# Side-chain substitutions in a minibinder against Cas2

The target was the CRISPR-associated endoribonuclease Cas2 from Bacteria candidate phyla.

Target sequence: MIIVSYDFHNDKTRRHFAKLMEQYGERVQYSVFLIKNSPRILRIMILEIDLKFKTKIKKTDSVYIFKLCNGCQEKVARYGSATHAEELVVYLN

Starting binder sequence: NDDDEELELFRKNGSLIHVRIISITKDGITTIPSTKLMKKKNPSPDEVIKVLKKVGRASLKRYRASQ

Modelled complex:
């Protein structure tokens, strides 16, 4: 399971990024997408983000991509639009 | 507190979830070494997202400090 979380200050940049993410997966929150668990799709997506958004990312902006291990997918619970998620554990430091 | 007790129960009865974090910022693309997440019974989608955002930010800060 792959989750993309992003934060862009500029509304236009944020809308364009969301539109790109819709080509790769499903929105599960305002700025969070669930992406197909494919190493090839992940690589293509990262390259496209880098190509199209590298010059638009400011100091206040970020994109985080979370790749959960394959065994962990069986234990992740599904909730509403958060497909393929069965159960998640919080690790507090 | 109820959240702390729930996390402790998951440690005893659940599996650790490994997550790989890729950060894309103005400073470039960073792949952060595997971070462990503990299994929580029936977390809401919002709880999941909130924790992942915290882990991502904290892990990137820790990784950069170690360079």
């Amino acid at each position: 399971m792959i989750i993309v979380s992003y934060d862009f200050h500029n509304d236009k940049t944020r809308r364009h990024f969301a539109k790109l993410m819709e080509q790769y997966g499903e929105r599960v929150q305002y700025s969070v997408f669930l992406i197909k668990n494919s190493p090839r799709i992940l690589r293509i997506m990262i390259l496209e983000i880098d190509l199209k958004f590298k010059t638009k990312i400011k100091k206040t902006d970020s994109v985080y991509i979370f790749k959960l291990c394959n065994g962990c997918q069986e234990k992740v619970a599904r909730y509403g639009s958060a497909t393929h998620a069965e159960e998640l554990v919080v690790y507090l430091n | 507190n109820d959240d702390d007790e729930e996390l402790e129960l998951f440690r005893k009865n659940g599996s650790l979830i490994h997550v790989r974090i890729i950060s894309i910022t103005k400073d470039g693309i960073t792949t952060i070494p595997s971070t462990k997440l503990m299994k929580k019974k029936n977390p809401s989608p919002d709880e999941v997202i909130k924790v992942l955002k915290k882990v991502g930010r904290a892990s990137l800060k820790r990784y950069r400090a170690s360079q």

All structures and binding outcomes described here were computed predictions, with none measured in an experiment.

## 1. Candidate I24E

The starting design served as the first baseline. I24E replaced Ile24 in the binder's first strand, which lay against target Ile49 and Val63 and shared a backbone hydrogen bond with Val63.

The substitution was predicted to impair binding severely, and no reliable bound arrangement emerged. Burying a carboxylate among aliphatic side chains probably cost it its surrounding water with nothing in return.

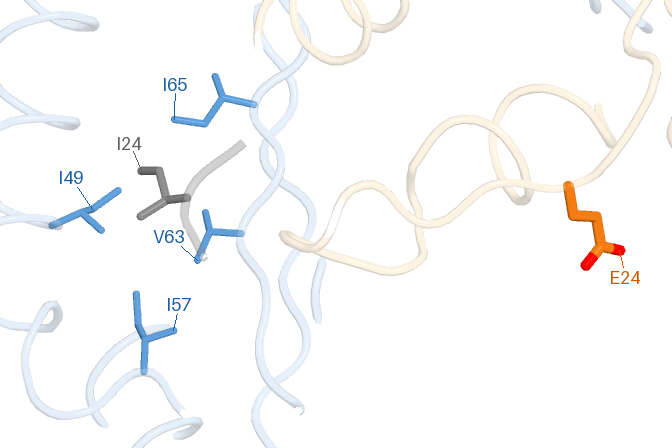
I24E beside target Ile49, Val63 and Ile65, with the old side chain in gray, the new one in orange and target residues in blue. Each close-up shows one of several predicted models, with close polar atoms joined by dashes; the description keeps to bonds found in a majority of the models.

## 2. Candidate K26D

K26D reversed the charge of Lys26, a binder loop residue that rested against target Lys58 and Lys59.

Binding was predicted to be impaired, and the binder's placement became uncertain. Charge alone would have favored aspartate near lysines, so the long lysine chain may have mattered more for its packing than for its charged tip.

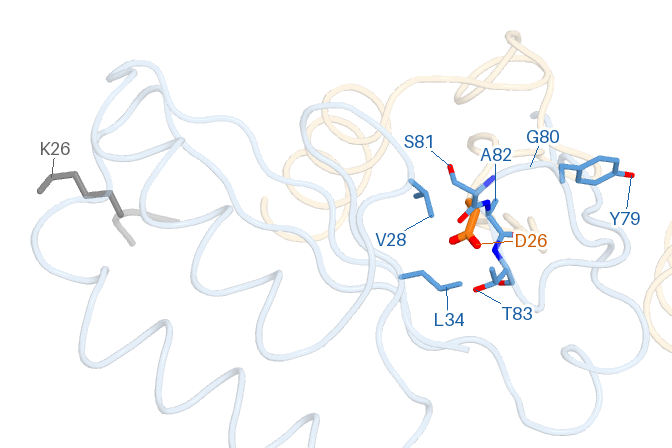
K26D, shown with target residues including Val28, Leu34 and Tyr79.

## 3. Candidate I49V

I49V shortened binder Ile49, which reached from the second helix to target strand residues Gln29 and Val32.

This was predicted to impair binding, leaving no dependable model of the complex. Valine kept the branched, nonpolar character, which suggested that the reach of one extra carbon mattered here.

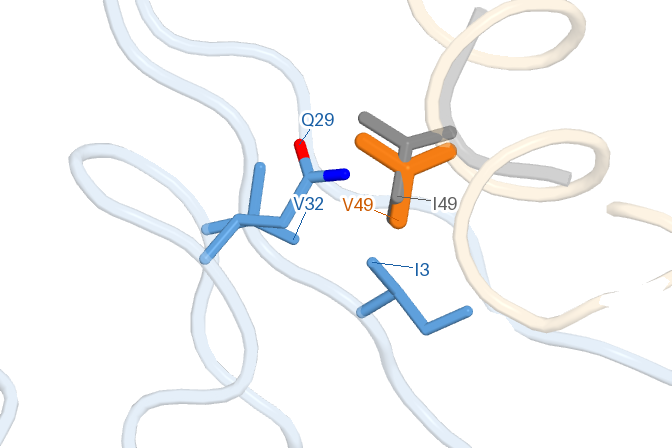
I49V with target Ile3, Gln29 and Val32.

## 4. Candidate R20M

R20M removed a charge from the binder's first strand, where Arg20 paired its backbone with that of target Lys67.

The candidate was predicted to have impaired binding and could not be placed reliably. Methionine can form the same backbone bond, so that contact did not explain the result.

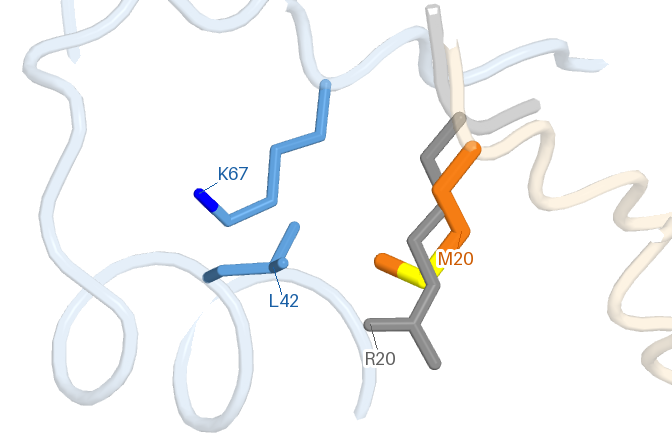
R20M with target Leu42 and Lys67.

## 5. Candidate R57K

R57K exchanged one basic residue for another in the binder's second helix, where Arg57 only grazed target Tyr64.

The exchange was predicted to improve binding, and R57K entered the baseline. Lys57 made equally light contact with Tyr64, although the binder shifted on the target. The smaller end group may have eased that shift, but no new contact at this position accounted for the gain.

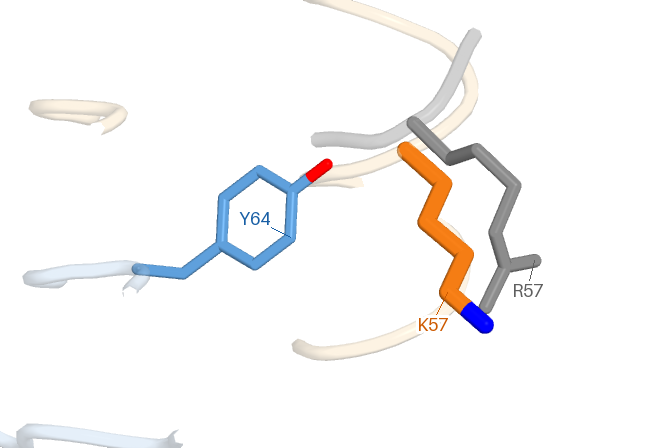
R57K with target Tyr64.

## 6. Candidate K53Y

K53Y put an aromatic ring in place of Lys53, which extended from the binder's second helix to target Ser5.

The substitution was predicted to impair binding greatly, and the complex was no longer well defined. A broad, rigid ring may not have fitted a space that flexible lysine could enter.

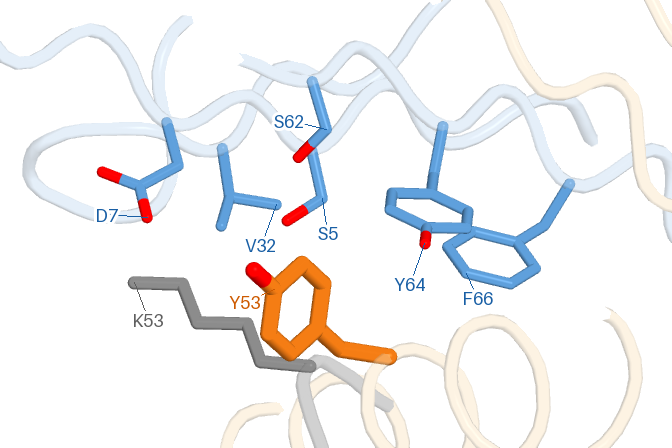
K53Y with target residues including Ser5, Asp7, Tyr64 and Phe66.

## 7. Candidate T25V

T25V swapped a hydroxyl for a methyl group at Thr25, a binder loop residue touching target Ser62.

Predicted binding was sharply impaired, with no trustworthy placement. Because the two side chains are close in size and shape, the hydroxyl was the likely difference, perhaps through solvation or support of the loop.

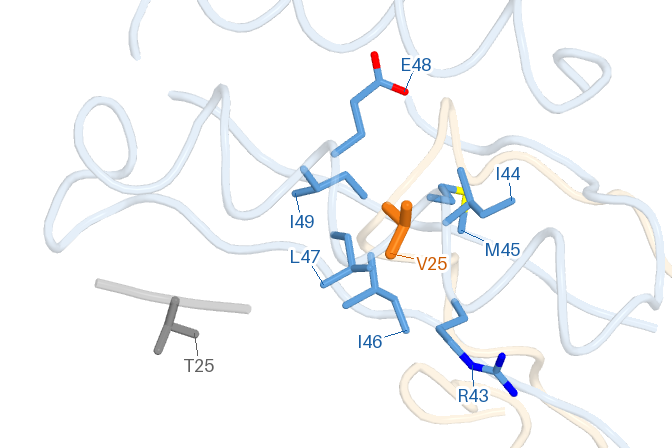
T25V, shown with the target segment from Arg43 to Ile49.

## 8. Candidate L52G

L52G removed the side chain of Leu52, which sat in the binder's second helix against target Phe66.

This was predicted to impair binding heavily, and no convincing complex formed. Glycine probably left a gap beside the ring, and its flexibility may also have weakened the helix.

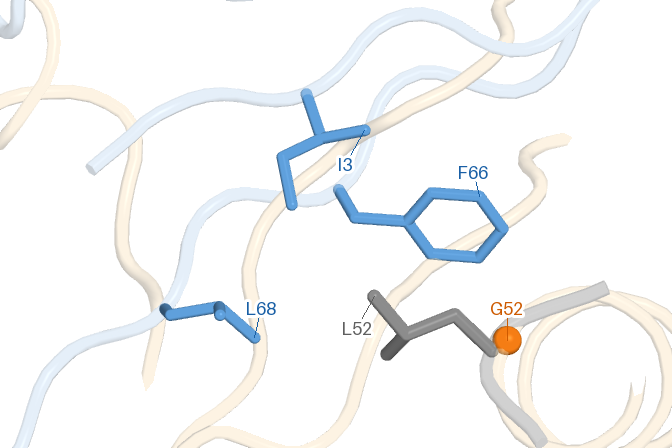
L52G with target Ile3, Phe66 and Leu68.

## 9. Candidate P45L

P45L altered the beginning of the binder's second helix. Pro45 had touched target Ala82 in the starting design but had no consistent partner in the current baseline.

Leucine was predicted to improve binding, so P45L joined R57K in the baseline. The binder repositioned, and Leu45 met target Val28. The longer side chain apparently reached a nonpolar surface that proline had left unused.

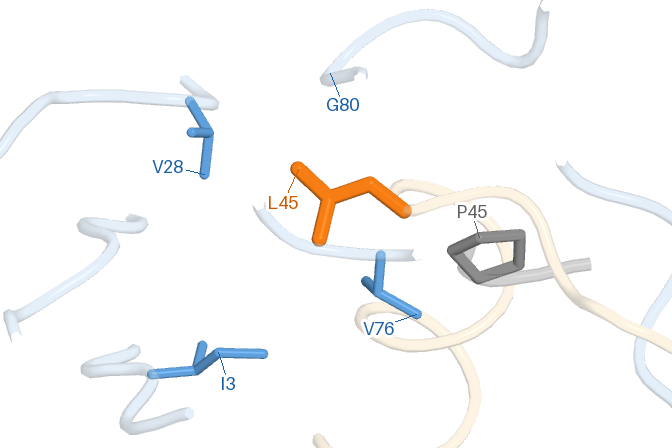
P45L with target Ile3, Val28, Val76 and Gly80.

## 10. Candidate L37P

L37P placed proline in the binder's second strand, where Leu37 made only marginal contact with target Val90.

It was predicted to impair binding severely, leaving the docking unresolved. Proline lacks an amide hydrogen and restricts the backbone, so a distorted strand seemed a likelier cause than the loss of so light a contact.

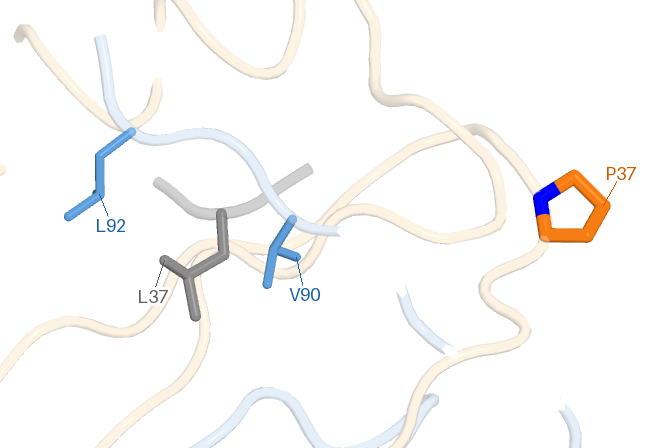
L37P with target Val90 and Leu92.

## 11. Candidate H18K

H18K changed His18 in the binder's first strand, whose main chain was hydrogen-bonded to that of target Cys69.

Predicted binding was essentially unchanged, and the baseline kept histidine. Lys18 preserved the bond, while the binder shifted and its Lys53 came into contact with target Ser5. The tolerance plausibly reflected a backbone interaction that either residue could supply.

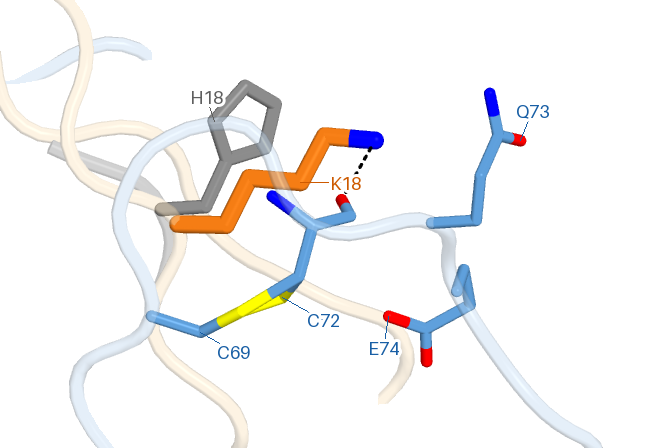
H18K with target Cys69, Cys72, Gln73 and Glu74.

## 12. Candidate I21P

I21P introduced proline into the binder's first strand at Ile21, which leaned on target Phe66.

Binding was predicted to be greatly impaired, and no clear binding mode remained. Besides altering the hydrophobic contact, proline probably bent the stretch between binder Arg20 and Ile22, both paired with the target's backbone.

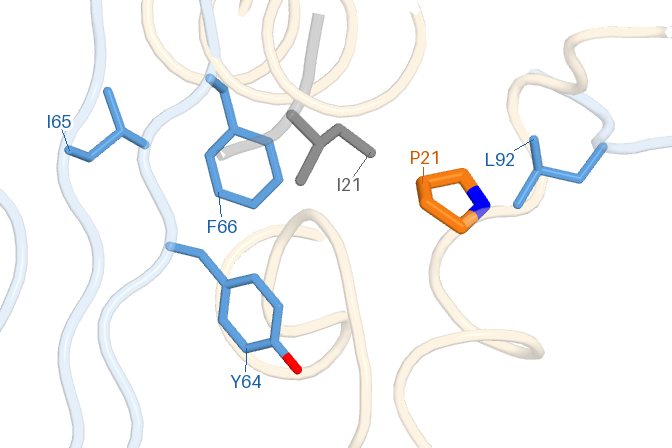
I21P with target Tyr64, Ile65, Phe66 and Leu92.

## 13. Candidate P43V

P43V replaced Pro43, which contacted target Leu88 from the loop before the binder's second helix.

Valine was predicted to impair binding strongly, with the binder's position left in doubt. Since valine is also nonpolar, proline's contribution may have been to hold the loop in shape.

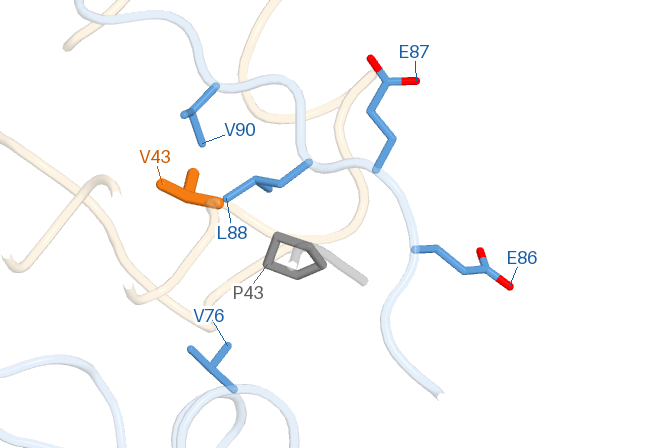
P43V with target residues including Val76, Leu88 and Val90.

## 14. Candidate G56D

G56D added an acidic side chain at Gly56, where the binder's second helix just brushed target Tyr64 and Phe66.

The substitution was predicted to impair binding and was not kept. In a shifted complex, Asp56 hydrogen-bonded to the backbone of target Tyr30 and Ser31 and to the Ser31 side chain, and touched Tyr30 and Val32. Binder Ile21 and Ile32 gained contact with target Tyr64, as did binder Ile29 with target Ile46.

However, binder Val19, Lys26 and Leu45 parted from target Phe66, Lys58 and Val28, respectively. The new interactions apparently did not repay the displaced packing and the cost of partly burying a charge.

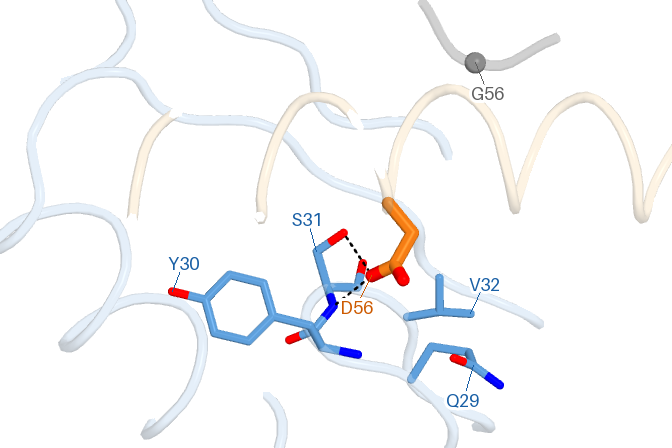
G56D with target Gln29, Tyr30, Ser31 and Val32.

## 15. Candidate K36F

K36F put phenylalanine in the binder's second strand, where Lys36 scarcely reached target Leu92.

This was predicted to improve binding substantially, and K36F was carried forward with P45L and R57K. Phe36 settled against target Val89 as the binder moved. Binder Leu16 gained a backbone hydrogen bond to target Lys75, while binder His18 and Ile22 packed against target Cys69 and Leu42, respectively. The ring probably suited the target's hydrophobic C-terminal stretch better than lysine, and the adjustment along the first strand may have added to the benefit.

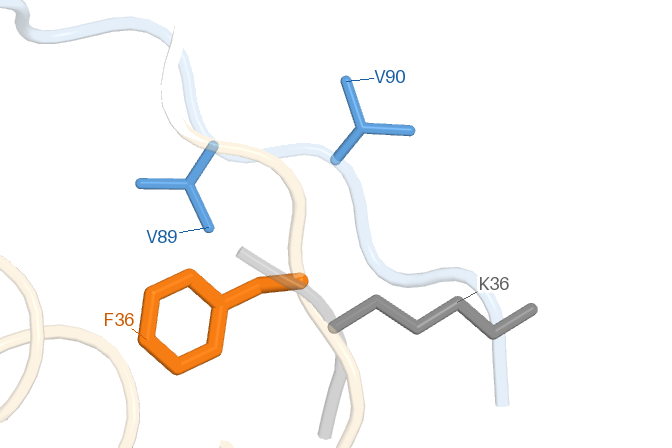
K36F with target Val89 and Val90.

## 16. Candidate L16F

L16F enlarged Leu16 in the binder's first strand, whose backbone now bonded to target Lys75.

Binding was predicted to stay about the same, so the baseline stood. Phe16 retained the bond. Binder Lys39 gained packing with target Glu87 and a hydrogen bond to its backbone, while binder Leu52 lost touch with target Leu68. These changes may have offset each other.

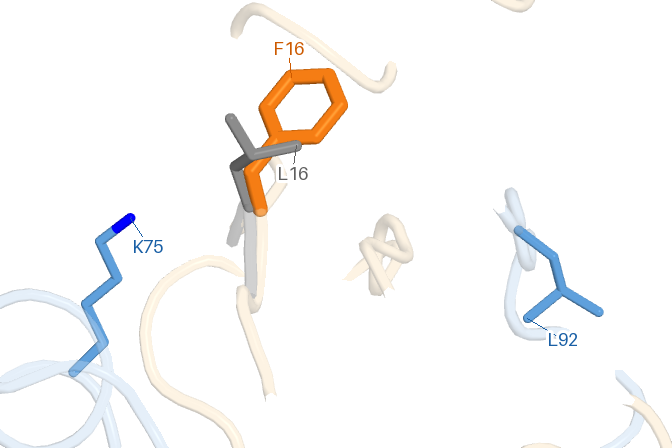
L16F with target Lys75 and Leu92.

## 17. Candidate L16Y

L16Y placed a hydroxyl-bearing ring at the same binder position, where Leu16 was linked through its backbone to target Lys75.

The predicted effect was again neutral, and leucine stayed. Tyr16 kept the bond, binder Lys39 met target Glu87, and binder Leu52 left target Leu68. Together, the two aromatic candidates suggested that this position worked mainly through its backbone.

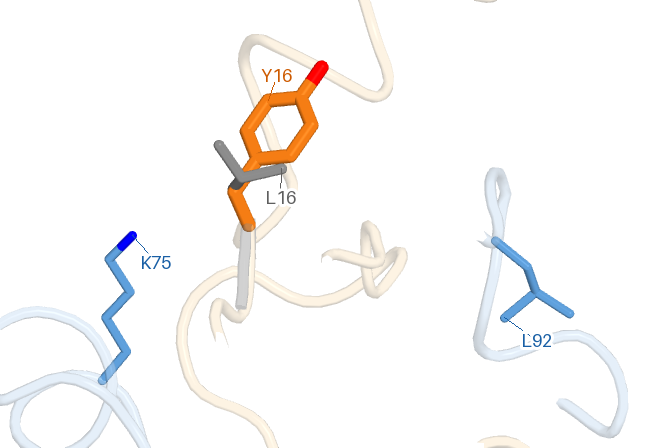
L16Y with target Lys75 and Leu92.

## 18. Candidate L52K

L52K introduced a charge at binder Leu52, which in this baseline contacted both target Phe66 and Leu68.

Lysine was predicted to impair binding severely and gave no credible bound structure. Taken with the glycine result, this suggested that the site needed nonpolar bulk, which neither an absent side chain nor a charged one could provide.

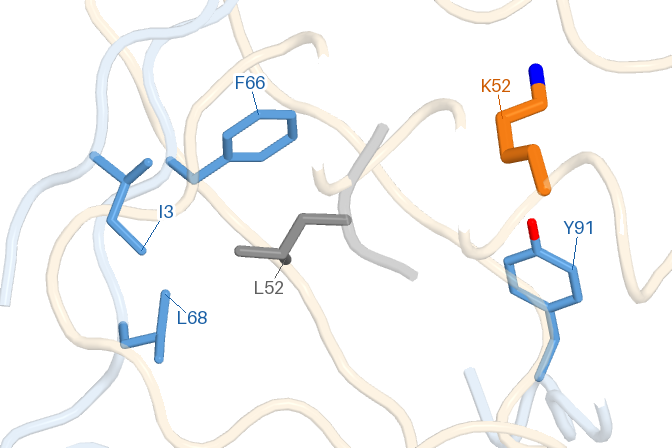
L52K with target Ile3, Phe66, Leu68 and Tyr91.

## The final design and what Cas2 asked of a binder

The best design was candidate 15, which carried K36F+P45L+R57K and was predicted to bind far better than the start, with a confidently modelled interface.

Final binder sequence: NDDDEELELFRKNGSLIHVRIISITKDGITTIPSTFLMKKKNPSLDEVIKVLKKVGKASLKRYRASQ

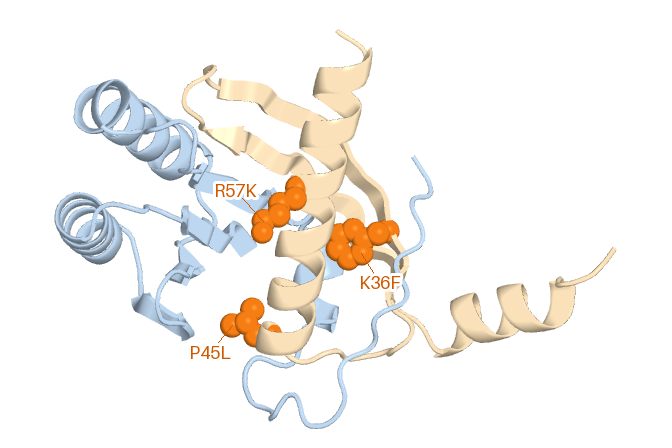
The whole final complex, with the target in pale blue, the binder in pale orange and the side chains of K36F+P45L+R57K as orange spheres.

The predictions favored a binder whose first strand paired with the target's backbone, through binder His18, Arg20, Ile22 and Ile24 opposite target Cys69, Lys67, Ile65 and Val63. Branched nonpolar side chains accompanied that pairing: binder Val19 and Ile21 covered target Phe66, and binder Ile22 and Ile24 met the target helix bearing Leu42, Ile46 and Ile49. In the second strand, binder Thr35 and Leu37 bonded to the backbone of target Leu92 and Val90, with phenylalanine preferred at binder position 36 against target Val89.

On the binder's second helix, the predictions favored leucine at 45 against target Met1, Val28 and Val76, isoleucine at 49 against target Ile3, Gln29 and Val32, and leucine at 52 against target Phe66 and Leu68. Among the alternatives tried, they also preferred binder Arg20, Thr25, Pro43 and Gly56, and lysine at 26, 53 and 57, though for less certain reasons. Binder positions 16 and 18 tolerated the replacements tested.

Predicted binding was best served by avoiding charge at binder positions 24, 52 and 56, proline within either strand, smaller side chains at 49 and 52, and tyrosine at 53.